Designing a nanobody against SPC25

The target is the kinetochore protein SPC25 from Kazachstania.

Target sequence: MVSQIKEFADLEQSMGQFSTDIQEALRLQRDNVRNVNTRFISEVNDLRNQAAELNEQYVKEQQDIETLKLQISTAKENNDISMRKYEDYQIRKNKLMQMKDNLTKESDELDAMVTQREQLVQDFRERLLAQAARDNSEVILYEQLLGMTVDASKSGTLVFTFSNFSEKKPDQKCSLTLNVSEPTFNIIDTNPPLDQEVKQHLIDVLNKSNNLSAFIVRVRKTLTARRE

Starting nanobody, numbered sequentially along the chain: DVQLQESGGGSVQAGGSLTLSCTASGLIDDDNLMGWYRQAPGKERELIATIIEGDETIYKDSVQGRFIITRDNTGDNTKSTVTLQMNRLKPEDTAVYYCNTLILSRARLTWGQGTRVTVSS

None of these binders has been made or tested, and all structures and binding effects are predictions.

True or false: would R to Y at position 106 of the nanobody favor binding? Result: false, it is predicted to disfavor binding. R106, in CDR3, only grazes the target's A225, yet the tyrosine variant has no reliable pose. So light a contact does not explain the loss.

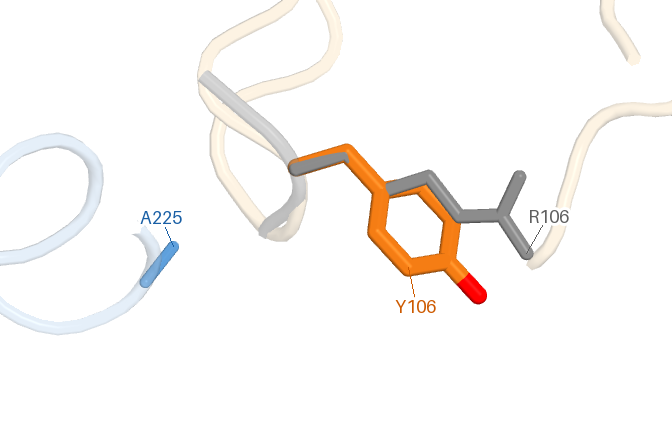
R to Y at position 106 near A225, with the old side chain gray, the new one orange and the target blue. These views use one predicted model apiece and draw its polar contacts as dashes; the discussion ignores those that don't recur across predictions.

Does A to R at position 107 improve the fit? Result: no, predicted binding worsens sharply. This CDR3 alanine rests against the target's T222 and R226, and with arginine the model cannot settle on a placement. A long, positive side chain probably crowds the spot and may repel R226.

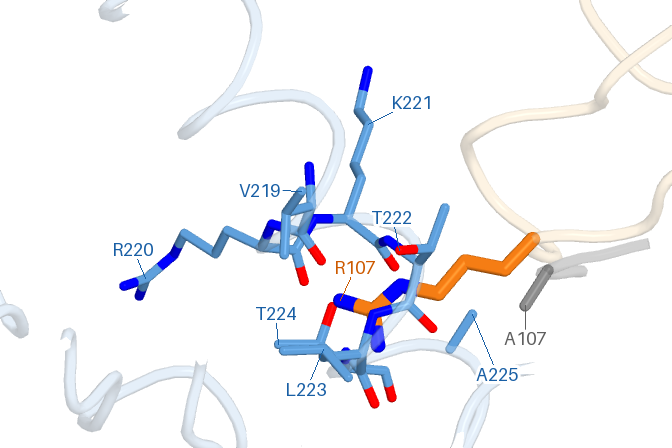
A to R at position 107, overlaid on the earlier pose, with target residues V219 to A225.

How would you rate L to I at position 102? Result: most likely very harmful to predicted binding. L102, in CDR3, nestles against the target's V198, H201 and L202, whereas the isoleucine variant docks without confidence. The two side chains are equally large and similarly greasy, which points to shape: isoleucine branches closer to the backbone.

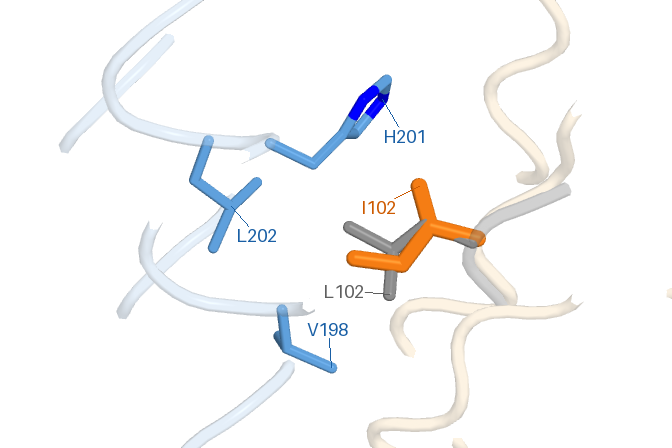
L to I at position 102, with target residues V198, H201 and L202.

True or false: would L to T at position 102 favor binding over the current lead? Result: false, it is expected to disfavor binding strongly. Again no dependable pose emerges. Threonine shares isoleucine's early branch and is also smaller and more polar, so both results suggest that the largely hydrophobic patch of V198, H201 and L202 suits leucine's reach and shape.

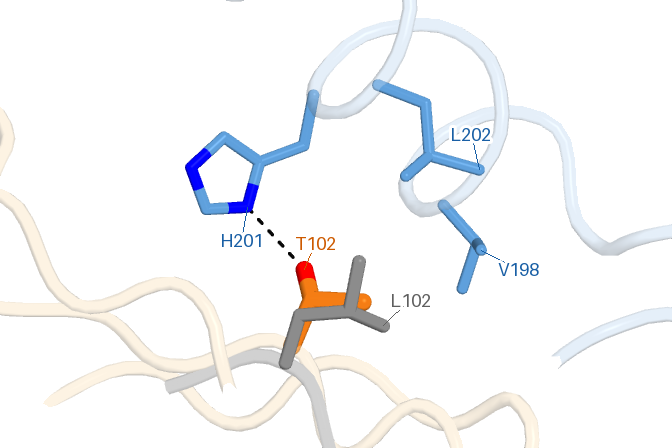
L to T at position 102, with target residues V198, H201 and L202.

Does L to W at position 109 make the surfaces match better? Result: no, modelled binding is far worse. L109, in CDR3, lies against the target's E197 and H201, and tryptophan leaves the complex uncertain. Its rigid double ring may be too bulky for the space that leucine occupies.

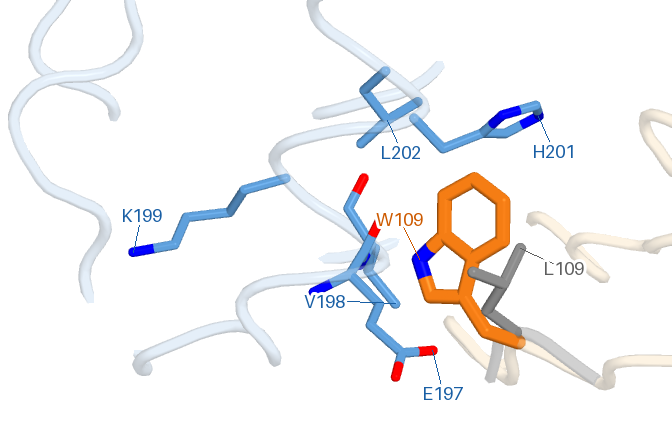
L to W at position 109, overlaid on the earlier pose, with target residues E197 to L202.

How does I to R at position 58 rate? Result: very harmful, by the prediction. This CDR2 isoleucine leans on the target's K208 and S209, while the arginine variant finds no convincing position. The substitution plausibly trades useful nonpolar contact for a positive charge beside a lysine.

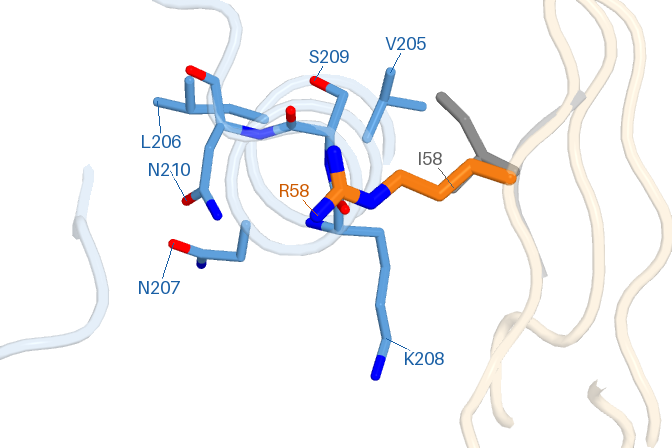
I to R at position 58, overlaid on the earlier pose, with target residues V205 to N210.

True or false: would L to T at position 104 help binding? Result: false, predicted binding falls a long way. L104, in CDR3, sits against the target's R218, K221 and T222, and with threonine the docking becomes unreliable. Arginine and lysine have long hydrocarbon stems beneath their charged tips, and leucine probably covers these better than a short, polar side chain can.

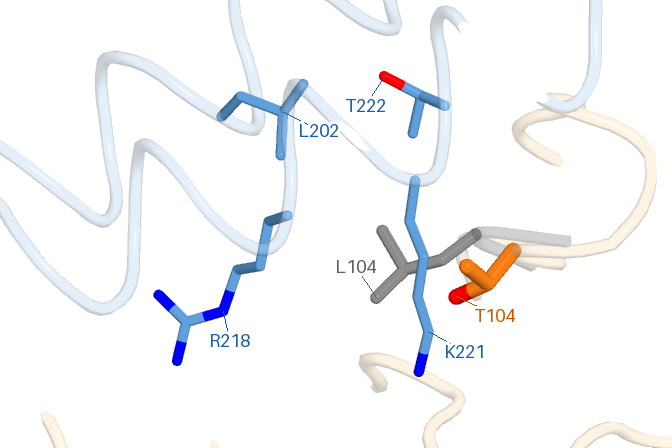
L to T at position 104, overlaid on the earlier pose, with target residues L202, R218, K221 and T222.

Does D to I at position 31 improve complementarity? Result: no, computed binding is much worse. D31, in CDR1, both touches the target's K221 and forms a salt bridge with it. The isoleucine variant yields no trustworthy pose, perhaps because an uncharged side chain cannot keep that pairing.

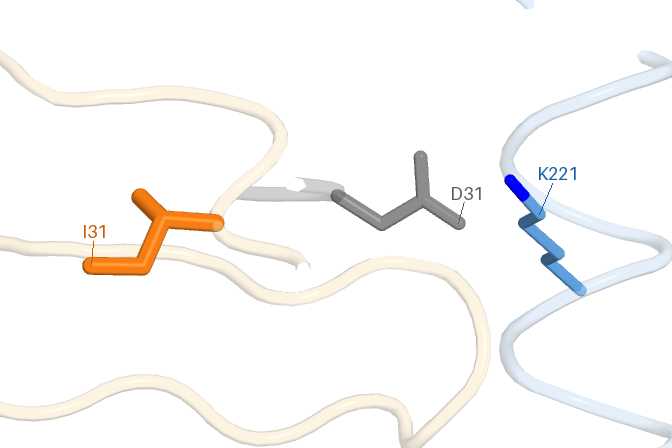
D to I at position 31, overlaid on the earlier pose, with target residue K221.

What rating does N to F at position 100 deserve? Result: most likely very harmful to predicted binding. N100, in CDR3, only brushes the target's H201, but phenylalanine leaves the binder without a clear placement. The nanobody's Y37, L102 and L109 already surround H201, so there may be no room for another ring.

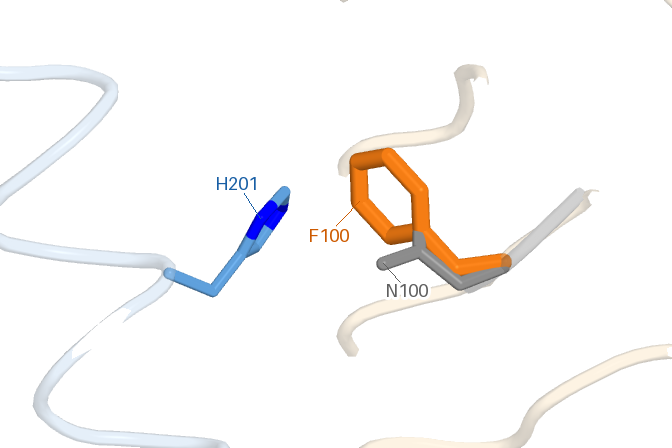
N to F at position 100, overlaid on the earlier pose, with target residue H201.

True or false: would S to N at position 105 favor binding? Result: true, predicted binding improves, and this variant becomes the current lead. The CDR3 serine skims the target's A225, while asparagine lightly touches both A225 and K221. A somewhat longer polar side chain may suit this edge of the interface, though such faint contacts hardly account for the gain.

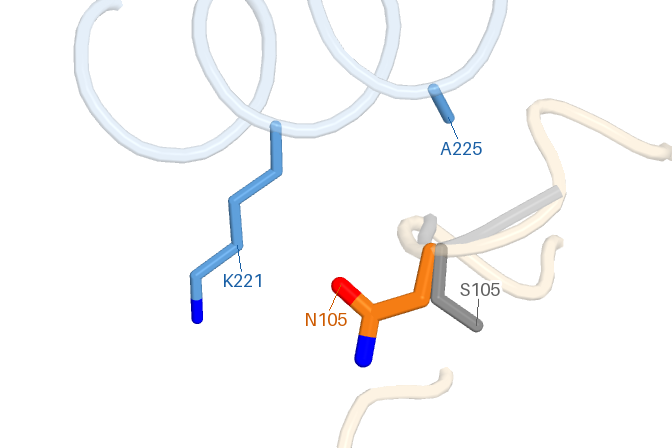
S to N at position 105, with target residues K221 and A225.

Does L to G at position 104 improve the fit of the current lead, which now carries N105? Result: no, modelled binding drops steeply. Glycine has no side chain to lay against the target's R218, K221 and T222, and no firm pose is found. As with threonine, lost nonpolar contact is a likely cause, and glycine may also loosen the loop.

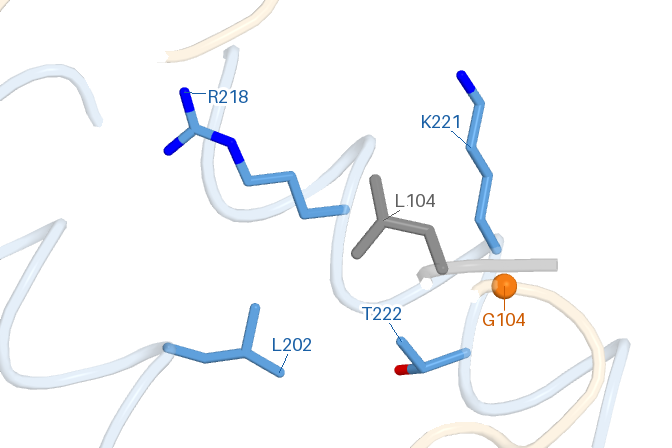
L to G at position 104, overlaid on the earlier pose, with target residues L202, R218, K221 and T222.

How would you rate L to E at position 33? Result: most likely beneficial to predicted binding, and the variant takes over as the current lead, keeping N105. L33, in CDR1, rests on the target's R218. Glutamate preserves that contact and adds a salt bridge, which probably drives the gain.

Other contacts shift too. The nanobody's E53 switches its salt bridge from R218 to the target's K221, so each of these positive residues has a glutamate partner. The nanobody's T50 gains contact with the target's V205, while its Y37 stops packing against the target's D204.

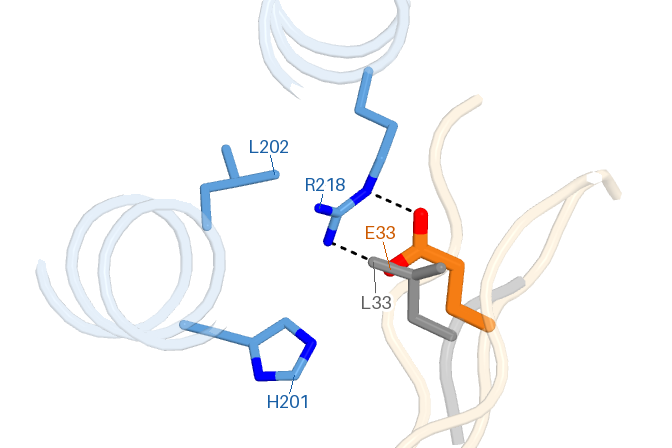
L to E at position 33, with target residues H201, L202 and R218.

True or false: relative to the current lead, would L to E at position 104 favor binding? Result: false, it is predicted to disfavor binding heavily. Despite the positive charges on the target's R218 and K221, the glutamate variant cannot be placed with confidence. Both already have acidic partners, and the threonine, glycine and glutamate results together suggest that this position needs leucine's nonpolar bulk.

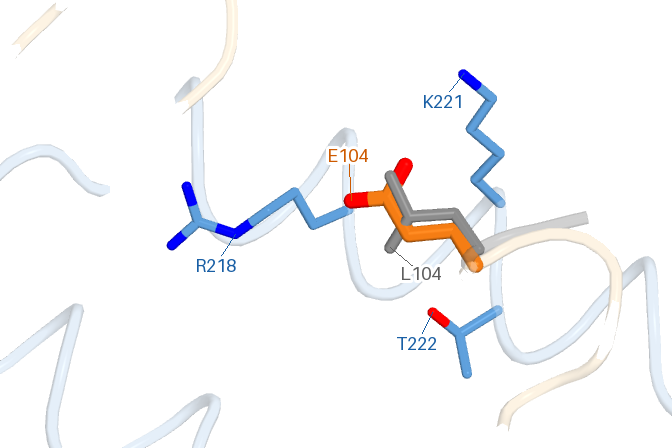
L to E at position 104, with target residues R218, K221 and T222.

Does Y to M at position 59 improve the interface? Result: no, predicted binding is about the same, and the current lead stays. This CDR2 tyrosine only just reaches the target's K208, and methionine makes no consistent contact with the target. The position seems to contribute little.

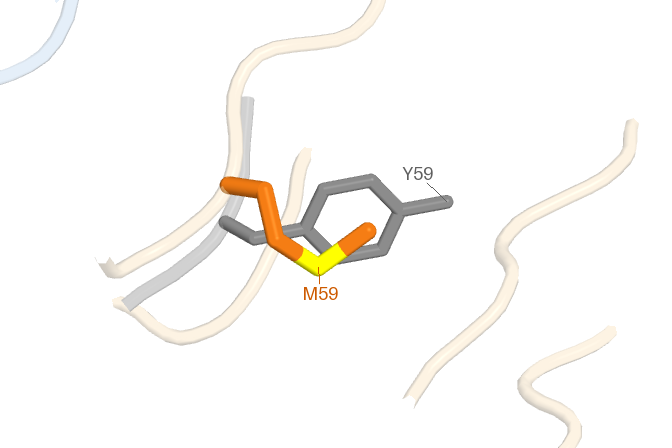
Y to M at position 59, with no target residue close enough to be drawn.

How does I to V at position 52 rate? Result: most likely neutral for predicted binding, so the current lead keeps isoleucine. I52, in CDR2, presses on the target's R218, whereas the shorter valine only grazes R218 and V205. Losing one carbon seems tolerable here, perhaps because the nanobody's E33 and L104 also engage R218.

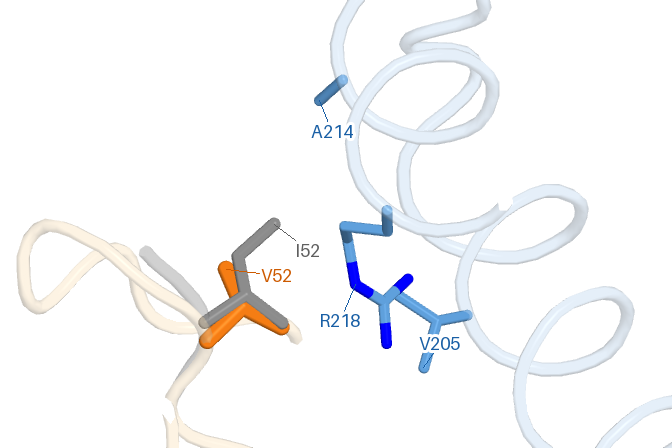
I to V at position 52, with target residues V205, A214 and R218.

The best design overall carries two substitutions, S to N at position 105 and L to E at position 33. Its predicted binding is far better than that of the starting nanobody, although the modelled interface is only moderately confident.

Final sequence: DVQLQESGGGSVQAGGSLTLSCTASGLIDDDNEMGWYRQAPGKERELIATIIEGDETIYKDSVQGRFIITRDNTGDNTKSTVTLQMNRLKPEDTAVYYCNTLILNRARLTWGQGTRVTVSS

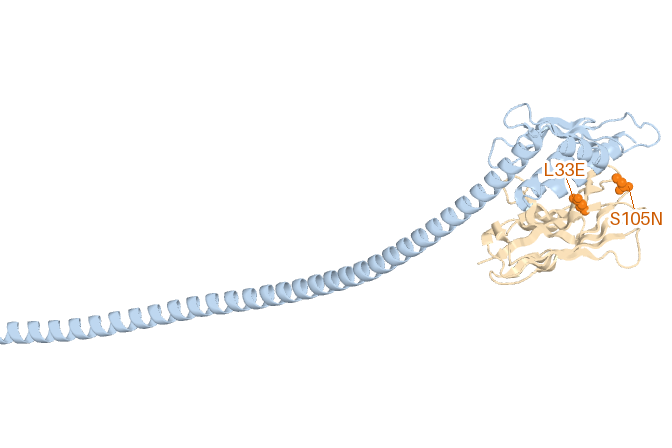
The final complex, with the target pale blue, the nanobody pale orange and the side chains that differ from the start shown as orange spheres.

On this helical surface of SPC25, the predictions favor closely fitted nonpolar side chains. The nanobody's L102 covers the target's V198, H201 and L202, its L104 covers R218, K221 and T222, and its L109 lies on E197 and H201. A small A107 suits the spot by the target's T222 and R226, and a nonpolar I58 suits V205, K208 and S209.

They also favor well-placed acidic residues, with the nanobody's E33 facing R218 and its D31 and E53 facing K221, plus asparagine at position 105 on the edge. The framework adds contacts that no variant probes: Y37 hydrogen bonds to the target's H201 and D204, W111 hydrogen bonds to E197, and D61 forms a salt bridge with R117.

The predictions argue against early-branching side chains at nanobody position 102, small or polar ones at 104, and loss of the acid at 31. They also disfavor arginine at 58 or 107, near the target's own positive charges, and the aromatic replacements tried at 100, 106 and 109. Positions 52 and 59 appear more forgiving, at least of valine and methionine respectively.